User: The target is the SPP1 gp7 family phage head morphogenesis protein from Ligilactobacillus ruminis.

Target sequence: MPTLPAHPNCRCALSAYWKDEKSNVEVARLKRKKNTEKRVTINKEKQRKLIAEFRKNGGKVWQDAEAEAYLKKKGANAIVLSEDLIALKNKPTISEVLEELYHVKQFRDGKIDLTNVSRYKAEIEAQNYLLSVKNLYNIPKEEILETKANLQYWKERLKNEKNRNY

Starting antibody Fv, numbered sequentially along each chain: VH: QVQLVQSGAEVKKPGSSVKVSCKVSGGSSSRFALNWVRQAPGQGLEWMGRISLYAGFTNYAQKFQGRVTITADESTSTAYMELSSLRSEDTAVYYCARMGTRRTKNIWGQGTMVTVSS VL: DIQMTQSPSSLSASVGDRVTITCQASQDIGDSLNWYQHKPGKAPNLLISDATHLHTGVPSRFSGSGSGTHFTFTISSLQPEDIATYYCQHWDGPFRVTFGQGTKLEIK

A model of the two together, with the target as the first chain:
């Protein structure tokens, strides 16, 4: 039984396709199953280093069993709850951590409002950031492929939103 | 500068409901979580709940679960706290607030006096 | 759930006195404890975050210390404008906020 994704800020490309039953949803689901042999997660020391600045500035990370249940309910791998609070799985991927920290920066820089256009632009910017640092952080190939898919998804959402407002 | 401006004082009868508004001016409410905190006469600060608009995330204190509803209207940058089945002990000043952290300034609304009396 | 217990519940002191307020957490919370000042007729104001860090503009007579389960808030030389109720505050889990009962400070 597929789980419908609902998270607007951090989105697995595979989750997005379950809304469109016929087309690429079935192909994406099969591809996702092949790629779910092993999520490459980062160890606690690497996590601690990545989020150290966030915590030093008063940021809180919600990462317990309740956080995982919440993320599962929302169909998301990570969520920015506020400029000072992020939710992560207990064993996140490096892309999940980097993306949420980038969204925190976007919030702090005043780049986020609640319009769909602003949200879609912010998501596009976050995916482009991940691609730009892929070699710096040795981001796994599977995550790079997901980031490229997410980038296309958000570009399509932005294009459709502009056409809707004619 | 971000400010939180609350609706005015209210007098309510027991059994009724009250809905207090909190408008974010000088910025967007989606930037931070809004908390609702009350203080009854002679009592301490009591957290009631929180909303995070960007994620659609709400939390309520267990004491108020079932009686409190916190919502927001993105188009007007306004959050609302509704407390139902009012009793005399709900007489208090109600605040909306951004709780401060090391990095972020605390921002509190001016407070809304709600008096529950027959 | 984490409980925050303040002591004393009220305190009367003279201008110039050193004032000490304590807060005890029911379990180890590291340094994740804040101190708020609530003056009559004003909104609550954050003075100290993460046990020891004074916010910008907070007078240096205010300080905080402690970690784990025991925390202390100190006013080194009480001033007339320090009349207020003081609260310790912690995030109870990732999303719930817990205040101590408060300490009402008055000038003799």
């Amino acid at each position: 039984m597929p789980t419908l994704p609902a998270h607007p800020n951090c989105r697995c490309a595979l989750s997005a396709y379950w809304k469109d039953e016929k087309s690429n949803v079935e192909v994406a689901r099969l591809k996702r199953k092949k790629n779910t042999e092993k999520r490459v997660t980062i160890n606690k020391e690497k996590q601690r280093k990545l989020i150290a600045e966030f915590r030093k500035n008063g940021g809180k990370v919600w990462q317990d069993a309740e956080a995982e249940a919440y993320l599962k309910k929302k169909g998301a791998n990570a969520i920015v709850l506020s400029e000072d609070l992020i939710a992560l799985k207990n064993k996140p991927t490096i892309s999940e951590v980097l993306e949420e920290l980038y969204h925190v920066k976007q919030f702090r820089d005043g780049k986020i409002d609640l319009t769909n256009v602003s949200r879609y632009k912010a998501e596009i910017e976050a995916q482009n950031y991940l691609l730009s640092v892929k070699n710096l952080y040795n981001i796994p190939k599977e995550e790079i492929l997901e980031t490229k898919a997410n980038l296309q998804y958000w570009k399509e959402r932005l294009k459709n939103e502009k056409n809707r407002n004619y | 500068q971000v400010q939180l401006v609350q609706s005015g004082a209210e007098v309510k009868k027991p059994g009724s409901s009250v809905k207090v508004s909190c408008k974010v001016s000088g910025g967007s409410s989606s930037r931070f979580a809004l908390n609702w905190v009350r203080q009854a006469p002679g009592q301490g600060l009591e957290w009631m709940g929180r909303i995070s608009l960007y994620a659609g995330f709400t939390n309520y204190a267990q004491k108020f679960q079932g009686r409190v509803t916190i919502t927001a209207d993105e188009s007007t940058s306004t959050a609302y706290m509704e407390l139902s089945s009012l009793r005399s002990e709900d007489t208090a000043v109600y605040y909306c607030a951004r709780m401060g952290t090391r990095r972020t300034k605390n921002i509190w609304g001016q407070g809304t006096m709600v008096t529950v009396s027959s | 759930d984490i409980q925050m217990t303040q002591s004393p519940s009220s305190l009367s002191a003279s201008v110039g006195d050193r004032v000490t307020i304590t807060c005890q957490a029911s379990q180890d919370i590291g340094d994740s404890l804040n101190w708020y000042q609530h003056k009559p007729g004003k909104a609550p104001n954050l003075l100290i975050s993460d046990a020891t860090h004074l916010h910008t503009g907070v007078p240096s007579r205010f300080s905080g210390s402690g970690s784990g389960t025991h925390f202390t808030f100190t006013i080194s030389s009480l001033q007339p404008e320090d009349i207020a109720t003081y609260y310790c505050q912690h995030w109870d889990g990732p999303f719930r906020v817990t205040f101590g009962q408060g300490t009402k400070l008055e000038i003799k």

Model: All structures and binding outcomes here come from computation, not experiment.

User: The first round makes VH F57→S and VH R102→K. VH F57 rests against the target's W62, Y70 and L81, and VH R102 hydrogen-bonds to the backbone of target K56. What happens?

Model: The variant scores level with the start, which remains the baseline. VH S57 hydrogen-bonds to target Y70, and VH K102 keeps the bond to K56. New hydrogen bonds from VH S30 and VH R31 may help offset the lost aromatic packing.

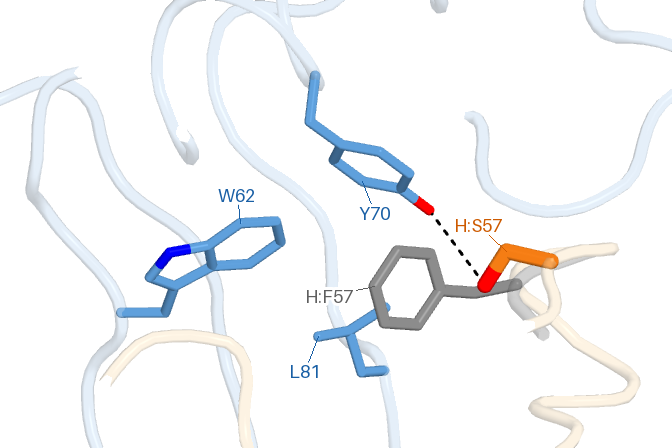
VH F57→S beside target W62, Y70 and L81, with the old side chain gray, the new one orange and target residues blue. These views use one predicted model apiece and draw its polar contacts as dashes; some don't hold up in repeat predictions, and the text doesn't count them.

User: What about VH Y54→S, VH R102→W and VH T104→H? VH Y54 lies against target F107, I112 and L114, VH R102 bonds to K56, and VH T104 grazes E83 and D84.

Model: This scores far below the baseline and is dropped. No reliable binding arrangement emerges. Removing a large ring from a hydrophobic patch is a plausible cause, but the three mutations cannot be separated.

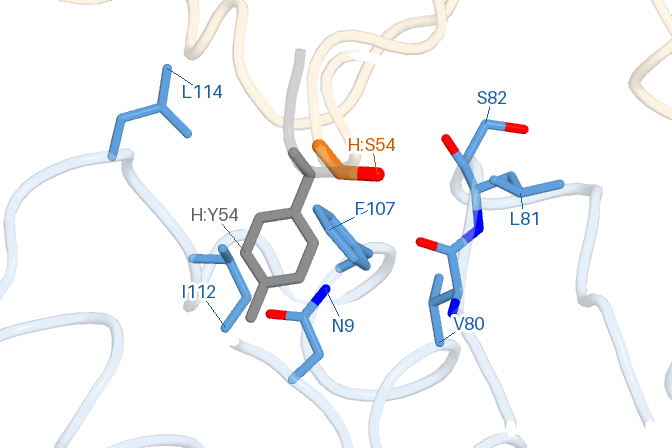
VH Y54→S, overlaid on the earlier pose, near target F107, I112 and L114.

User: Next come VH A33→Y, at a residue just brushing target S82, and VH R102→H, at the one bonded to K56.

Model: The pair scores below the baseline and is set aside. Its placement on the target is uncertain. Tyrosine may crowd the site, or histidine may lack the reach that arginine and lysine share.

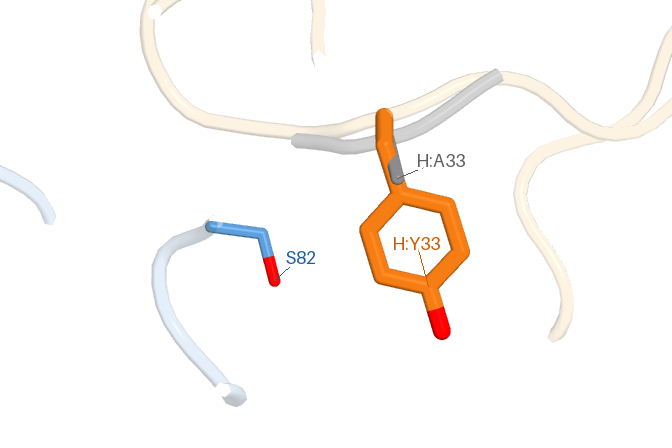
VH A33→Y, overlaid on the earlier pose, near target S82.

User: And VH S30→G with VL S32→T? VH S30 lightly touches target F107 and I112, while VL S32 hydrogen-bonds to K60.

Model: The score is essentially unchanged, so the baseline stays. VH G30 has no consistent contact, and VL T32 only skims target K60. That suggests the serine's hydrogen bond contributes little.

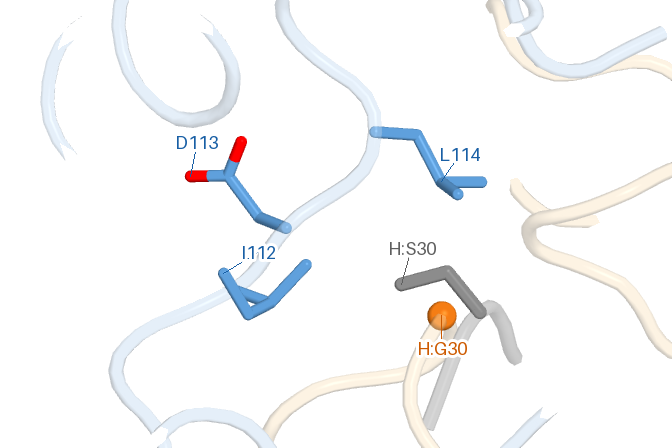
VH S30→G near target I112, D113 and L114.

User: VH R98 forms a salt bridge with target E83, and VL S32 has that bond to K60. How do VH R98→K and VL S32→I fare?

Model: They score below the baseline and are not kept. The modelled complex is too uncertain to show contacts. Lysine preserves the charge but lacks arginine's broad, multi-pronged hydrogen bonding, which may matter here. The bulkier isoleucine could also be responsible.

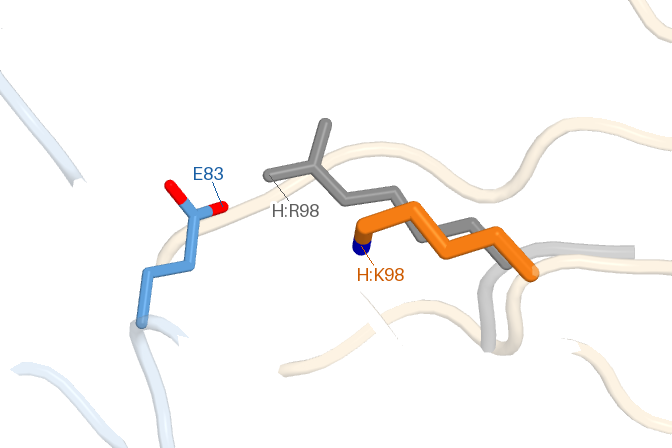
VH R98→K near target E83.

User: Suppose we make VH F32→N and VH F57→V. The first phenylalanine grazes target S82 and E83, and the second covers W62, Y70 and L81.

Model: That scores below the baseline, with no dependable pose, and is discarded. Valine offers neither the ring's surface nor serine's hydrogen bond. Losing VH F32 might also unsettle its own loop.

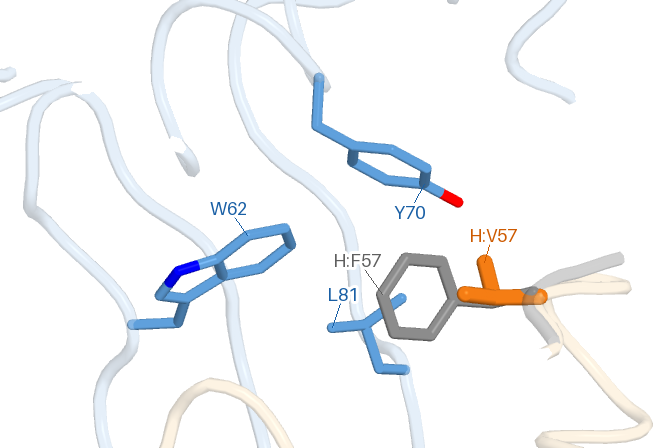
VH F57→V, overlaid on the earlier pose, near target W62, Y70 and L81.

User: Now VH R103→K and VL W91→F. VH R103 has a backbone hydrogen bond with target N57 and packs against N57 and the similarly charged R108. VL W91 leans on K60.

Model: It scores on a par with the baseline, which stands. VH K103 still touches target N57 without the hydrogen bond, and VL F91 still meets K60. Either ring seems able to cover that lysine's hydrocarbon stem.

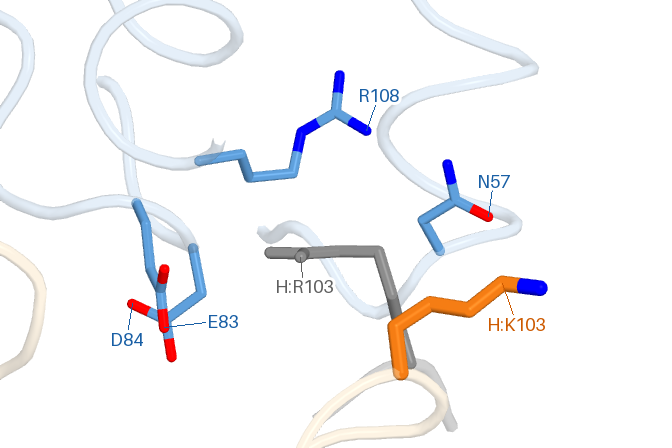
VH R103→K with target N57, E83, D84 and R108.

User: What of VH S30→A and VH G56→D? The serine brushes target F107 and I112, and the glycine has no regular contact.

Model: This scores above the baseline, and both mutations carry forward. VH A30 nestles against target I112, D113 and L114, while VH D56 just reaches K74. VH R31 and VH T101 also gain hydrogen bonds. A small nonpolar side chain probably suits the largely hydrophobic patch, though the aspartate may contribute too.

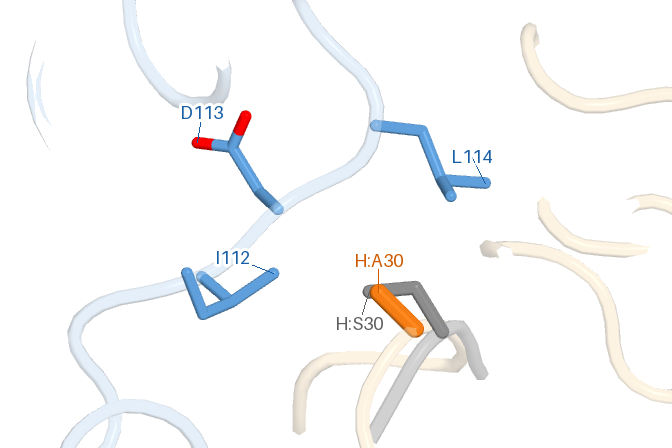
VH S30→A beside target I112, D113 and L114.

User: Then VH R103→D and VL P94→S. The arginine bonds to target N57 and sits near R108, and the proline rests on W62.

Model: Together they score above the baseline and replace it. VH D103 makes no lasting contact, and VL S94 only grazes target W62 and D64. VH R98 gains a salt bridge to target D84, while VH T101 and VH T104 lose their hydrogen bonds to it. Relief of repulsion from target R108 and this new charge pairing may outweigh the losses.

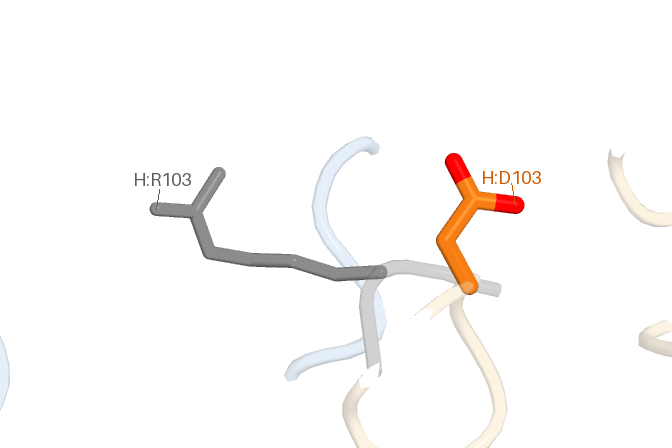
VH R103→D, with the old binder overlaid on the new pose and no target residue close enough to draw.

User: How about VH F57→N and VL R96→Q? VH F57 covers target W62, Y70 and L81, and VL R96 forms a salt bridge with E66.

Model: The result scores far below the baseline and is rejected. No trustworthy pose is found. Asparagine may replace neither the ring's packing nor serine's particular bond, but the loss of the salt bridge confounds that reading.

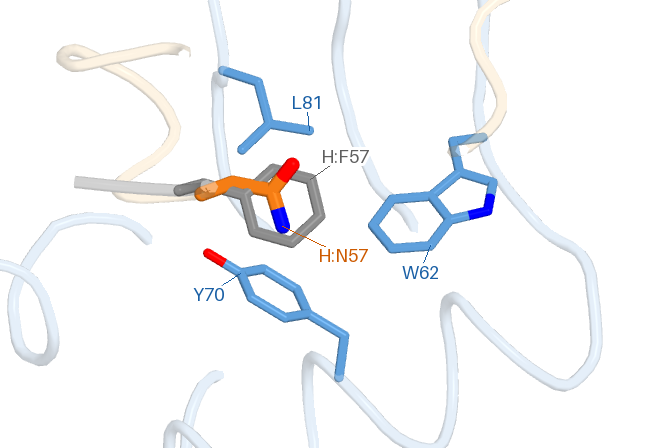
VH F57→N, overlaid on the earlier pose, near target W62, Y70 and L81.

User: Take VH A33→L with VL R96→L. The alanine hardly reaches target S82, and the arginine pairs with E66.

Model: This variant scores above the baseline and takes its place. VH L33 packs against target S82 and L85, plausibly filling space that alanine leaves empty. VL L96 has no stable contact, so the bridge to target E66 appears dispensable. That points more toward VH F57→N as the trouble in the previous round.

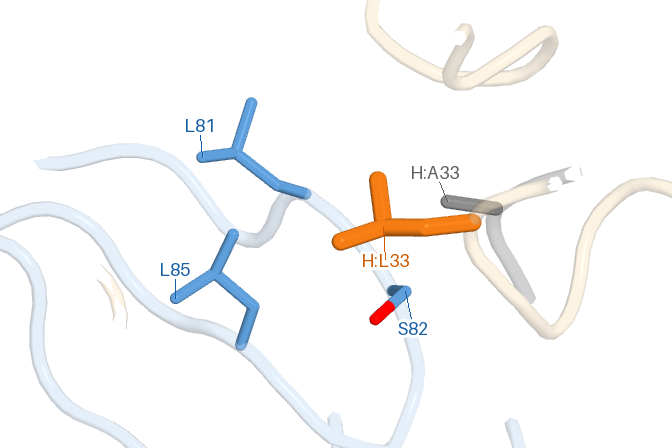
VH A33→L beside target L81, S82 and L85.

User: Next are VH R31→S and VH L53→F. VH R31 packs against target E83 and F107, hydrogen-bonds to both backbones and forms a salt bridge with E83. VH L53 skims L114.

Model: The pair scores above the baseline, and both are kept. VH S31 retains the packing and the backbone bond to target E83, so arginine's charge seems unnecessary. VH F53 lies against target L114, and VH D56 gains a salt bridge and backbone bond to K74. These additions may explain the gain.

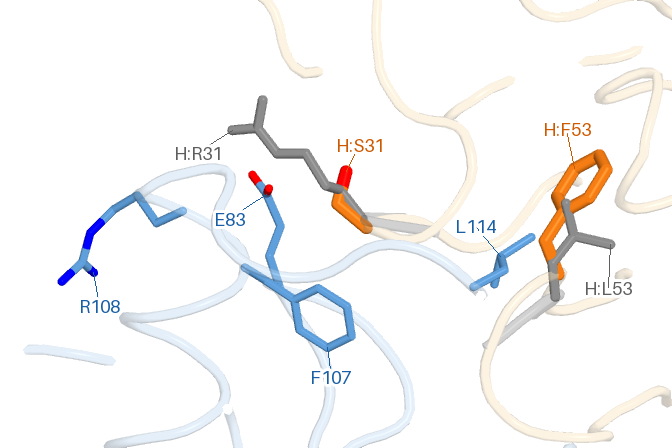
VH R31→S and VH L53→F with target E83, F107, R108 and L114.

User: What do VH Y54→H and VL G93→E do? The tyrosine now contacts target F107, I112, L114 and R119. The glycine lightly touches K60, W62 and L85.

Model: They score far below the baseline and are dropped. VH H54 keeps target F107 but shifts toward A13, V80 and L81, leaving I112, L114 and R119. VL E93 forms a salt bridge with target R55, while VL D50 loses its bridge to K60. The new contacts apparently cannot make up for the displaced ones.

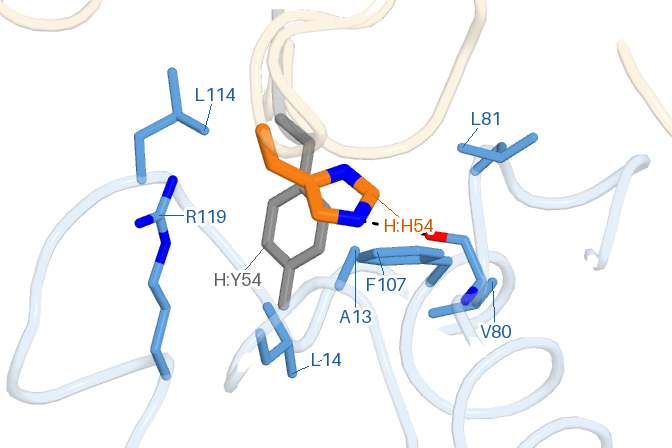
VH Y54→H among target A13, V80, L81, F107, L114 and R119.

User: Consider VH F53→A, VL H53→R and VL F95→L. VH F53 touches target L114, VL H53 has no regular contact, and VL F95 rests on E66.

Model: The trio scores above the baseline and becomes the new one. VH A53 still meets target L114, so a ring seems unnecessary there. VL R53 stays clear of the target, and VL L95 packs against both W62 and E66. Leucine may fit better, but VH D56 also loses its bonds to target K74, and the contacts do not fully explain the gain.

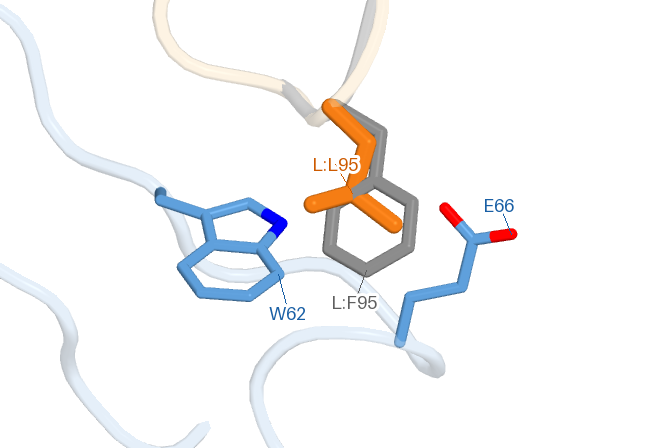
VL F95→L beside target W62 and E66.

User: And VH S31→D with VL G93→A? The serine now bonds to target E83 through both backbone and side chain and touches F107. The glycine skims K60, W62 and L85.

Model: This scores far below the baseline and is not adopted. VH D31 keeps the backbone bond but places a negative charge beside target E83, and VL A93 touches V61. VH R98 and VH K105 both lose salt bridges to target D84. Repulsion is a likely factor, though losing the glycine may matter as well.

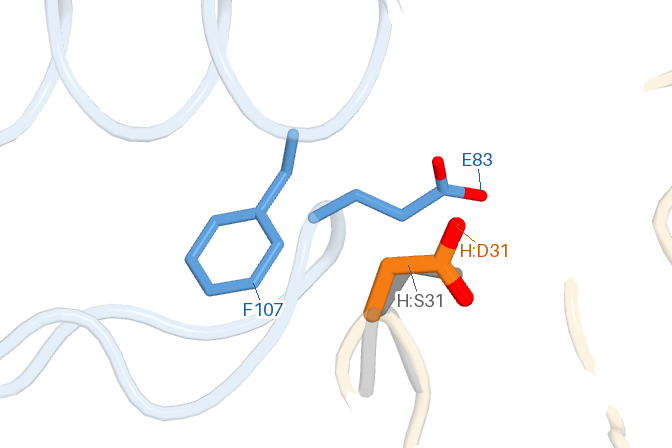
VH S31→D beside target E83 and F107.

User: What about VL G93→P and VL S94→Y? The glycine brushes target K60, W62 and L85, and the serine brushes W62 and D64.

Model: Their combination scores far below the baseline, which is retained. VL P93 grazes target V61 and W62, and VL Y94 packs against D64. VH R98 loses its bridge to target D84, and VH K105 loses those to E83 and D84. A stiffer, bulkier VL loop may shift the whole antibody.

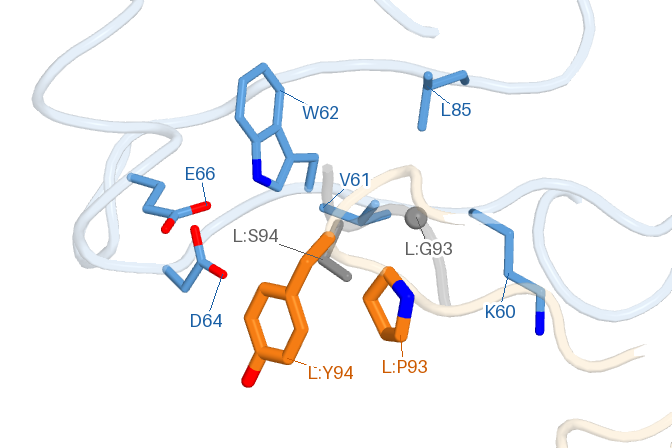
VL G93→P and VL S94→Y with target K60, V61, W62, D64, E66 and L85.

User: Now VH S31→N, VH L33→Y and VH D56→S. The serine bonds to target E83 and touches F107, the leucine meets S82 and L85, and the aspartate has no consistent partner.

Model: These score below the baseline and are left out. VH N31 still hydrogen-bonds to target E83 but loses the backbone bond and the F107 contact. VH Y33 keeps leucine's partners, and VH S56 bonds through its backbone to target K74. VH R102 gains bridges to target E83 and D84, but VH R98 loses D84 and VH Y54 loses R119. The larger side chains may reseat the loops unfavorably.

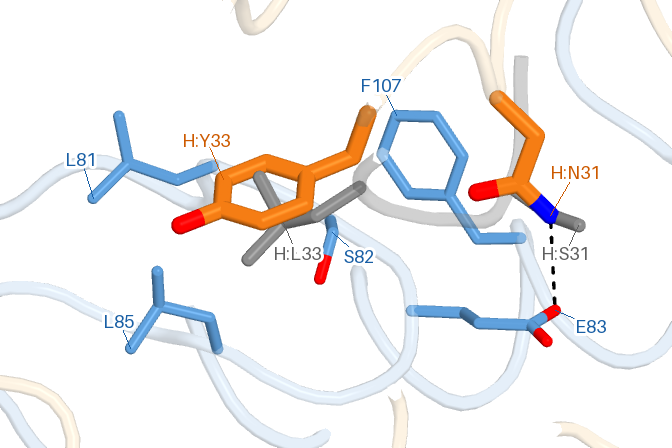
VH S31→N and VH L33→Y with target L81, S82, E83, L85 and F107.

User: Which design is best overall, and what does this target want?

Model: The baseline set by VH F53→A, VL H53→R and VL F95→L is best, scoring far above the start with a confidently predicted interface. Relative to the start, it carries VH S30→A, R31→S, A33→L, L53→A, G56→D and R103→D, plus VL H53→R, P94→S, F95→L and R96→L.

Final sequence: VH: QVQLVQSGAEVKKPGSSVKVSCKVSGGSSASFLLNWVRQAPGQGLEWMGRISAYADFTNYAQKFQGRVTITADESTSTAYMELSSLRSEDTAVYYCARMGTRDTKNIWGQGTMVTVSS VL: DIQMTQSPSSLSASVGDRVTITCQASQDIGDSLNWYQHKPGKAPNLLISDATRLHTGVPSRFSGSGSGTHFTFTISSLQPEDIATYYCQHWDGSLLVTFGQGTKLEIK

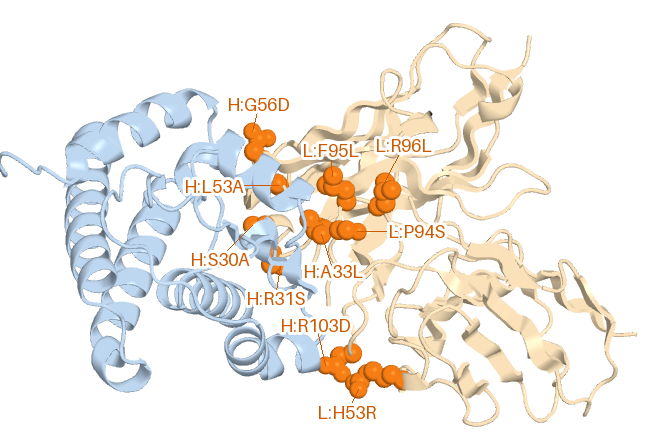
The final complex, with the target pale blue, the binder pale orange and side chains that differ from the start as orange spheres.

The predictions favor hydrophobic packing around a charged center, although every round combines mutations, so individual preferences are inferred. VH Y54 covers target F107, I112, L114 and R119, with small alanines at VH 30 and VH 53 against L114. VH F57 covers target W62, Y70 and L81, though serine is tolerated. Leucines suit VH 33, against target S82 and L85, and VL 95, against W62 and E66.

Target E83 and D84 favor the positive charges of VH R98 and VH K105, with a small neutral serine at VH 31 bonding to E83. VH 102 suits arginine or lysine reaching the backbone of target K56. Target K60 pairs with VL D50 and an aromatic ring at VL 91.

The predictions argue against replacing VH Y54 or VL G93, and against aspartate or asparagine at VH 31, tyrosine at VH 33, valine or asparagine at VH 57, and rings at VH 102. They also disfavor new contacts that come at the cost of the existing salt bridges to target E83 and D84.